# A helical minibinder against the glycine cleavage H protein

The target was the H protein of the glycine cleavage system from Streptomyces, a small carrier of reaction intermediates. Its site comprised neighbouring strands, loops and short helical segments, with exposed hydrophobic side chains among several acidic ones.

Target sequence: MVPSDLKYTKEHTWMREGGPEFRIGITEYGQEQLGDVVFVELPEVGRHVMAGEAVSVVESPSGQVRVQTPRSGVVTAVNSDLDNQPEWVNGDPYGEGWLFCIRPDRGAPAYGLIDAATYEELFG

Starting binder, 87 residues: MSAEEKKERYIRQLAGFIDRAIRKTDLSEELRREFYRLKDEVVARLEAQPEVTREEAMGNARRFKLGIYEPEARRAAIEALEAYLAR

Modelled complex:
Amino acid sequence: MVPSDLKYTKEHTWMREGGPEFRIGITEYGQEQLGDVVFVELPEVGRHVMAGEAVSVVESPSGQVRVQTPRSGVVTAVNSDLDNQPEWVNGDPYGEGWLFCIRPDRGAPAYGLIDAATYEELFG
Amino acid sequence: MSAEEKKERYIRQLAGFIDRAIRKTDLSEELRREFYRLKDEVVARLEAQPEVTREEAMGNARRFKLGIYEPEARRAAIEALEAYLAR
């Protein structure tokens, strides 16, 4: 299931725009390929990140996903519940399994964003 | 983040993964008790070490994954966990 109101990357990152801060996580397809999550590494709040930079890591016995931010900005929040509940990435990737939020830099270009229809065509 | 903070996080996340794997897999009561015992021993071993690397913790996650989810690999996985504990 690919939510129609999000933007995506080919690396299986989703981004919810729709406020002053953008929320970022990995997709349903991405968590399926990764398998049962053991570790989640979250960025520090306040860190400035560049578009395309790896910001978070999600790891399972089968491999890892280095989550790149699609936009440059400042990290404003992290999902600290994942420290004790990393499995939310598997169970609710678009909801409670979110990873971090950024406040985007004004006017900065996006990195690798595609719409839901394009993402679904490539991976759905 | 300090080495002690990383160690605590890795142990907590490893233990949580093992607990979830045991709970969601249809195991006999005997096997369930065996994997909980192995979990407790691995956790105690890691807590006793001055440092725990992510790779060491993930290595144990892989052993538990095989033992819990893969009946055909179970005996070998349990032997690997026992060997790890014996070192």

Every structure here was predicted, and every binding outcome was inferred from those models without any measurement.

Binder helices 1 and 3 faced the target's Val38, Phe39 and Pro61 and the nearby acids Asp36, Glu41, Glu59 and Glu87. Each round applied one or more substitutions to the baseline, the best design up to that point.

## The helices facing Asp36 and Pro61

In round 1, Q13I+F17Q+R62L sharply reduced predicted binding. Binder Gln13 and Arg62 had hydrogen-bonded to the target backbone at Asp83 and Pro61, while Phe17 had rested against Asp36, Val38 and Pro61. The variant could not be placed reliably. Removing two polar side chains and an aromatic ring together may have cost too much.

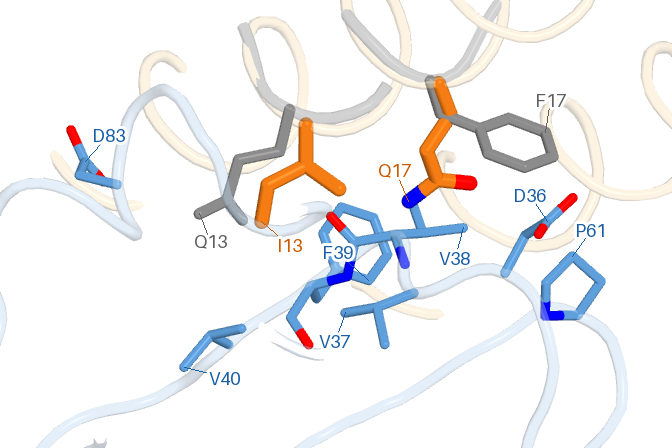
Q13I and F17Q overlaid on the earlier pose near target Val38, Phe39, Pro61 and Asp83, with old side chains gray, new ones orange and target residues blue. Here and below, any dashes link polar atoms that lie close in one sampled model; only those that persist from model to model count as bonds in the text.

Round 2, R23K+Y69V, improved predicted binding and became the baseline. Binder position 23 made no lasting target contact with either side chain. Val69 gave up the tyrosine's hydrogen bond to target Asp36, and binder Phe17 also lost touch with that aspartate. These losses did not explain the gain, but suggested that the bond was dispensable.

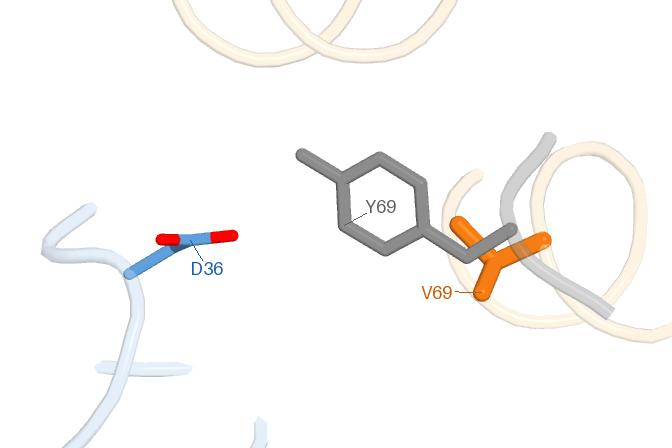
Y69V beside target Asp36.

Y10K+F17Y+K24L, in round 3, was expected to reduce affinity greatly. Binder Lys10 only grazed target Phe39, on which the tyrosine had lain, and Leu24 forfeited a salt bridge to target Asp36. Tyr17 kept the contacts with Val38 and Pro61. The two losses were the likelier causes, and a new bridge from binder Arg9 to target Asp83 did not compensate.

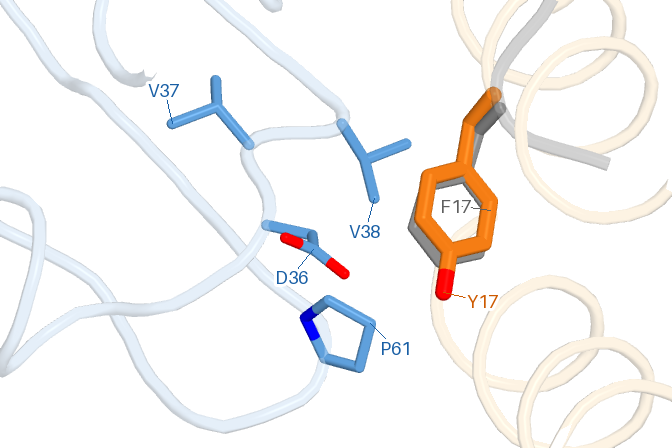
F17Y near target Asp36, Val38 and Pro61.

## Binder position 13, between Phe39 and Asp83

Predicted binding was reduced by Q13I+R62I in round 4. In the baseline, binder Gln13 touched target Phe39, Asp83 and Pro86 and hydrogen-bonded to the backbone of Leu82 and Asp83. Ile13 offered only nonpolar contact with Val38 and Phe39. Ile62 stayed against target Pro61 but lost the arginine's backbone hydrogen bond, so either substitution could have been responsible.

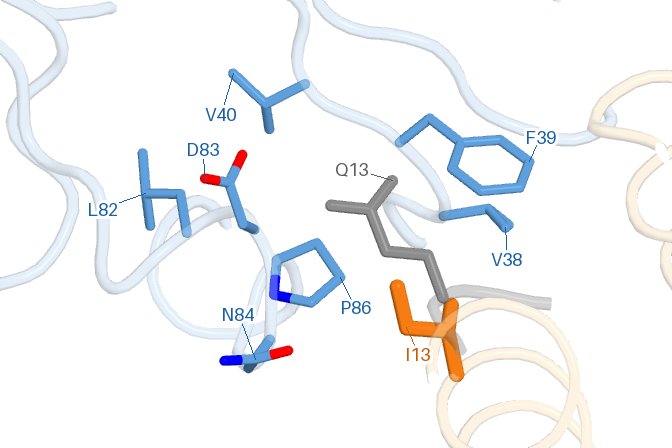
Q13I among target Val38, Phe39, Leu82 and Asp83.

Round 5 introduced Q13A+K65Q+A76H and left predicted binding essentially unchanged. Binder Ala13 touched only target Val38, Gln65 remained on Pro61, and position 76 stayed out of contact. The glutamine's hydrogen bonds were apparently replaceable, perhaps offset by new links from binder Arg9 to target Asp83 and from Arg20 to the Val37 backbone.

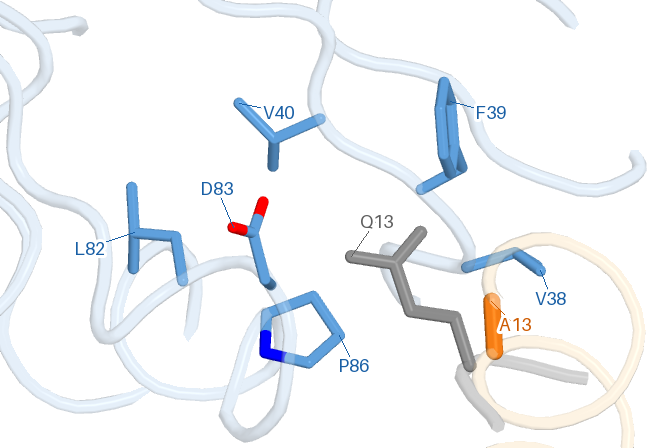
Q13A near target Val38, Phe39 and Asp83.

Q13N alone, in round 6, was expected to enhance affinity and was carried forward. Shorter by one methylene, binder Asn13 hydrogen-bonded to the target backbone at both Val38 and Asp83 while still touching Phe39 and Pro86. Its amide seemed well sized to link the two segments. Binder Arg9 also gained the Asp83 salt bridge, and Lys65 a hydrogen bond to target Ser62.

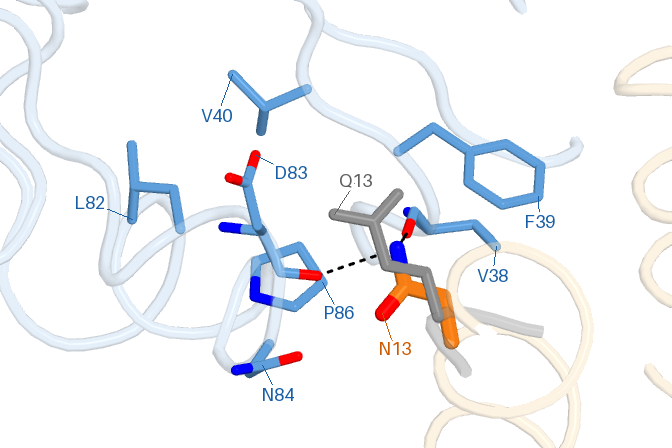
Q13N between target Val38 and Asp83.

## Phe39, Pro61 and the surrounding acids

Round 7 isolated Y10K, and predicted binding was strongly reduced. Binder Lys10 still lay against target Phe39, so contact alone was insufficient. A flexible, charged chain probably could not replace the broad, rigid face that tyrosine presented to the phenyl ring. This substitution might also have accounted for much of the loss in round 3.

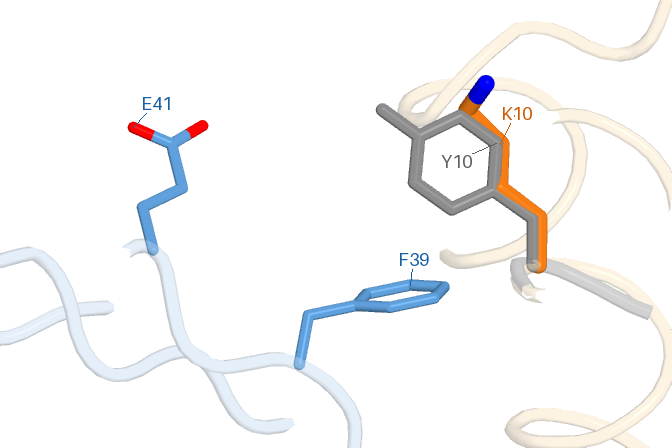
Y10K beside target Phe39 and Glu41.

With R9E+Y10R+R54K in round 8, a large reduction in affinity was expected. No dependable pose emerged. Binder Arg9 had bonded to the target's Val40 backbone and paired with Glu41 and Asp83, while Arg54 had lain on Phe39 and paired with Glu41 and Glu59. Reversing one charge, shortening another and removing the Tyr10 ring could each have contributed.

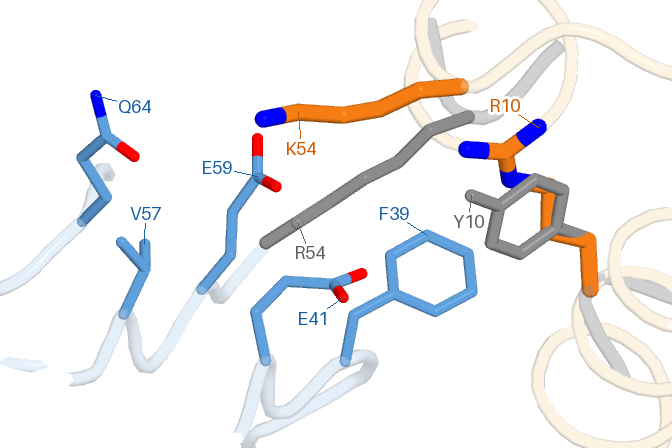
R54K and Y10R overlaid on the earlier pose near target Phe39, Glu41 and Glu59.

K65E, in round 9, left predicted binding about the same. Binder Glu65 kept the contact with target Pro61, lost the hydrogen bond to Ser62 and brought a like charge near Asp36. Tolerance of this reversal suggested that the position contributed little through charge.

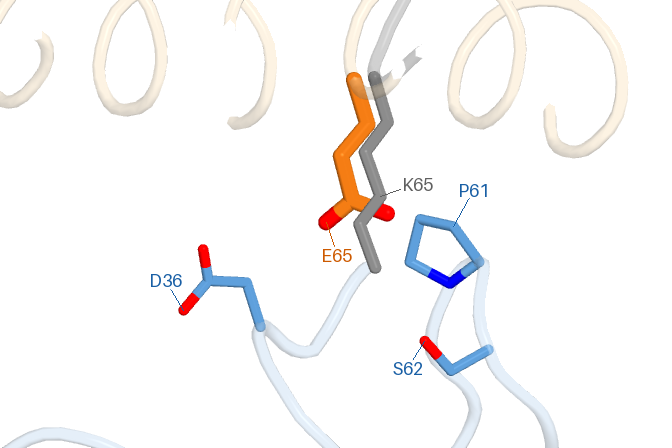
K65E near target Asp36, Pro61 and Ser62.

Predicted binding was also unchanged by F17Y+K39R in round 10, and the baseline stood. Binder Tyr17 covered target Asp36, Val38 and Pro61 as phenylalanine had, so its hydroxyl appeared to be accommodated. Binder position 39, on helix 2, had no persistent target contact. The bond from binder Lys65 to target Ser62 disappeared without evident cost.

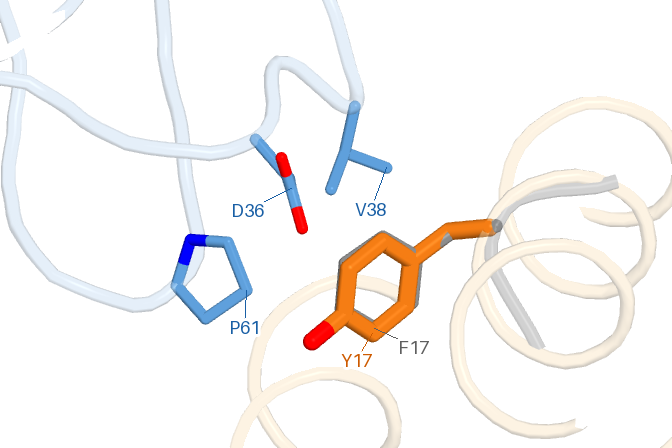
F17Y against target Asp36, Val38 and Pro61.

Round 11, R20I+R54L, severely reduced predicted binding. The modelled complex was too uncertain for new contacts to be assigned. Binder Arg20 had formed a salt bridge with target Glu87, and Arg54 with Glu41 and Glu59. Aliphatic replacements could supply packing but no countercharge, a plausible liability on such an acidic surface.

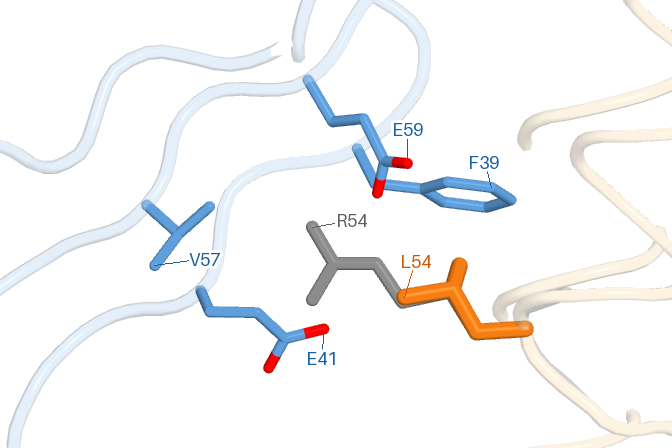
R54L overlaid on the earlier pose near target Phe39, Glu41 and Glu59.

In round 12, R9E+F17Y was expected to reduce affinity. Binder Glu9 surrendered the arginine's salt bridges and backbone hydrogen bond and placed a negative charge near target Asp83. Tyr17 preserved its three neighbours and had been tolerated in round 10, which pointed to the charge reversal as the more probable cause.

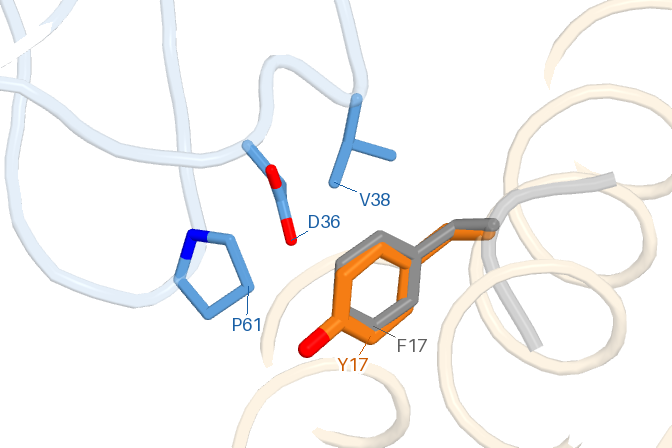
F17Y alongside target Asp36, Val38 and Pro61.

## Along helix 3 and back to helix 1

K65Q made no appreciable difference to predicted binding in round 13. Binder Gln65 stayed on target Pro61 without bonding to Ser62. Positive, negative and neutral side chains had now performed alike here, consistent with a permissive position at the edge of the interface.

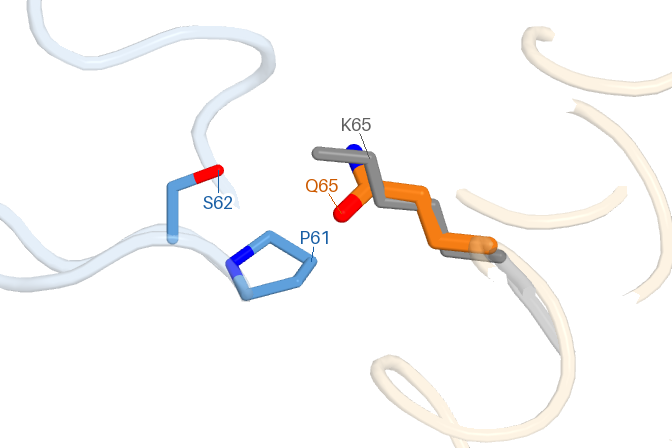
K65Q beside target Pro61 and Ser62.

Round 14 tested A61I, which reduced predicted binding. Binder Ala61 had only brushed target Val38 and Pro61, whereas isoleucine pressed against both and reached Phe39. Binder Ala57, one turn away, lost its own contact with Phe39. The branched side chain may have propped helix 3 away from the surface despite adding hydrophobic contact.

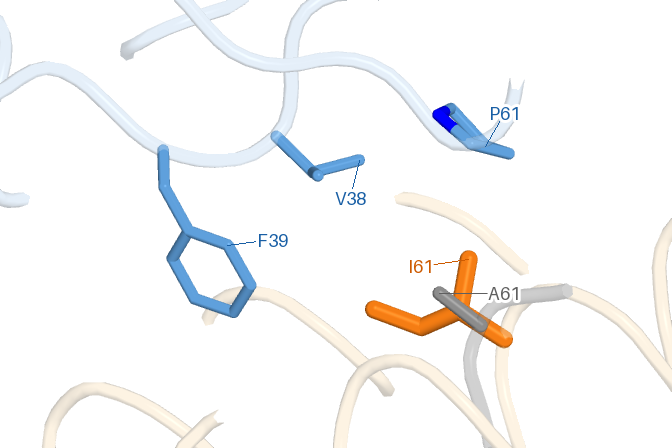
A61I facing target Val38, Phe39 and Pro61.

The substitution in round 15, N13D, was expected to reduce affinity drastically. No credible binding pose remained. Aspartate matches asparagine in size, but its carboxylate cannot donate hydrogen bonds to the target backbone around Val38 and Asp83. Since alanine had been tolerated in round 5, lost bonds alone seemed insufficient, and a partly buried negative charge near Asp83 was the likelier problem.

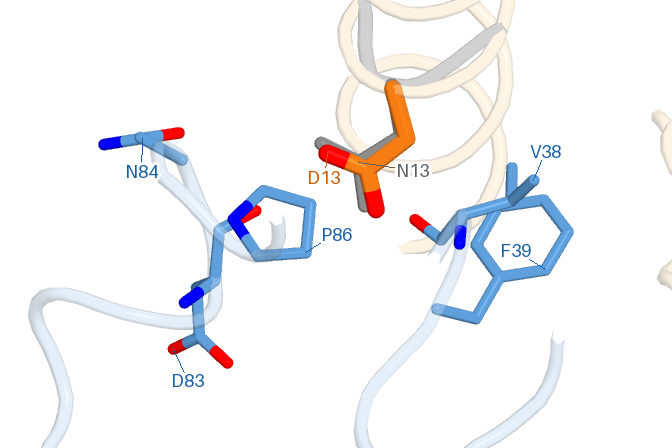
N13D overlaid on the earlier pose near target Val38, Phe39 and Asp83.

Predicted binding was improved by F17Y+Y36R+K65H in round 16, and all three entered the baseline. Binder Tyr17 retained its contacts, His65 rested on target Pro61 without the Ser62 bond, and binder position 36 on helix 2 stayed clear of the target. Elsewhere, binder Arg20 gained a hydrogen bond to the target's Val37 backbone and Ala61 settled onto Val38. The helices may have seated better, but no single substitution could be credited.

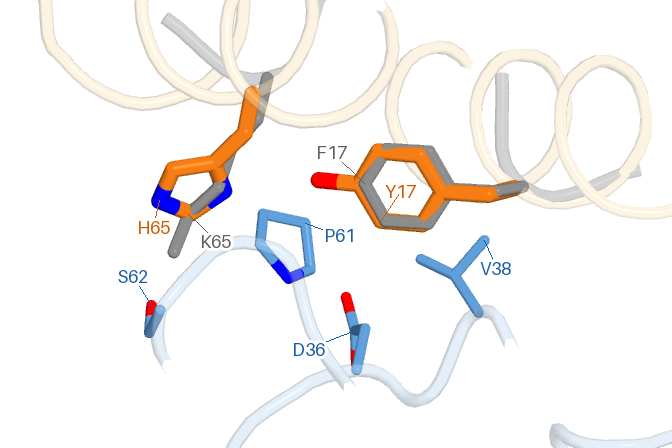
F17Y and K65H near target Asp36, Val38, Pro61 and Ser62.

R20Q, in round 17, greatly reduced predicted binding. Binder Arg20 had both bonded to the target's Val37 backbone and formed a salt bridge with Glu87. The shorter, neutral glutamine did neither and scarcely reached Glu87. An added bond from binder Asn13 to the target's Val38 backbone did not make up for this, suggesting that arginine's reach and charge mattered.

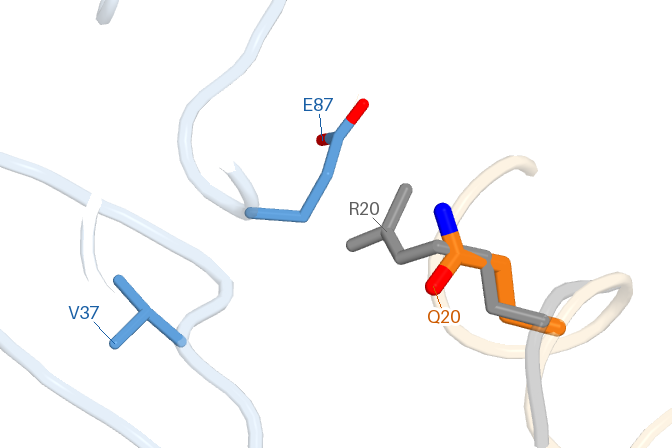
R20Q near target Val37 and Glu87.

## The interface as a whole

The best design was that of round 16, carrying Q13N+F17Y+R23K+Y36R+K65H+Y69V. Its interface was modelled with confidence, and its predicted binding was much improved over the start.

Final binder: MSAEEKKERYIRNLAGYIDRAIKKTDLSEELRREFRRLKDEVVARLEAQPEVTREEAMGNARRFHLGIVEPEARRAAIEALEAYLAR

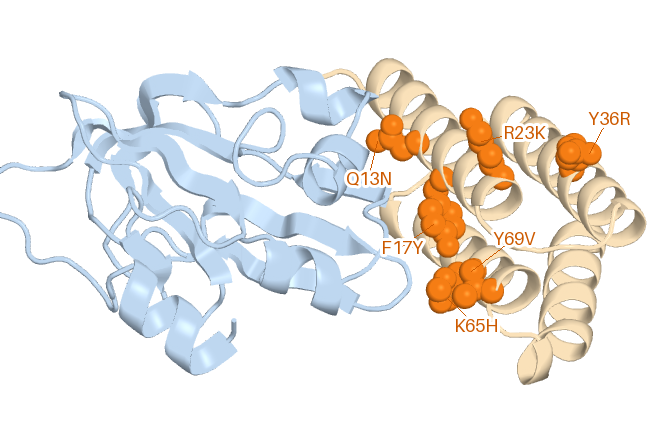
The final complex, with the target pale blue, the binder pale orange and side chains differing from the start as orange spheres.

The predictions favored a close-fitting hydrophobic centre. Binder Tyr10 supplied a ring against target Phe39, and phenylalanine or tyrosine at position 17 covered Val38 and Pro61. On helix 3, alanine suited position 61, alongside Ala57 and Met58, which contacted the same patch but were never varied. Position 13 did best with asparagine, a short neutral amide able to bond to the target backbone.

Around that centre, the models favored long, positive side chains. The clearest case was binder Arg20 at target Glu87. Arg9 at Asp83, Lys24 at Asp36, Arg54 at Glu41 and Glu59, and Arg62 at Glu59 and Pro61 fitted the pattern, though each was changed only in combination. Position 65 accepted varied chemistry. The predictions argued against an acid at position 13 and probably 9, lysine in place of Tyr10, extra bulk at 61, and loss of the positive charge at 20.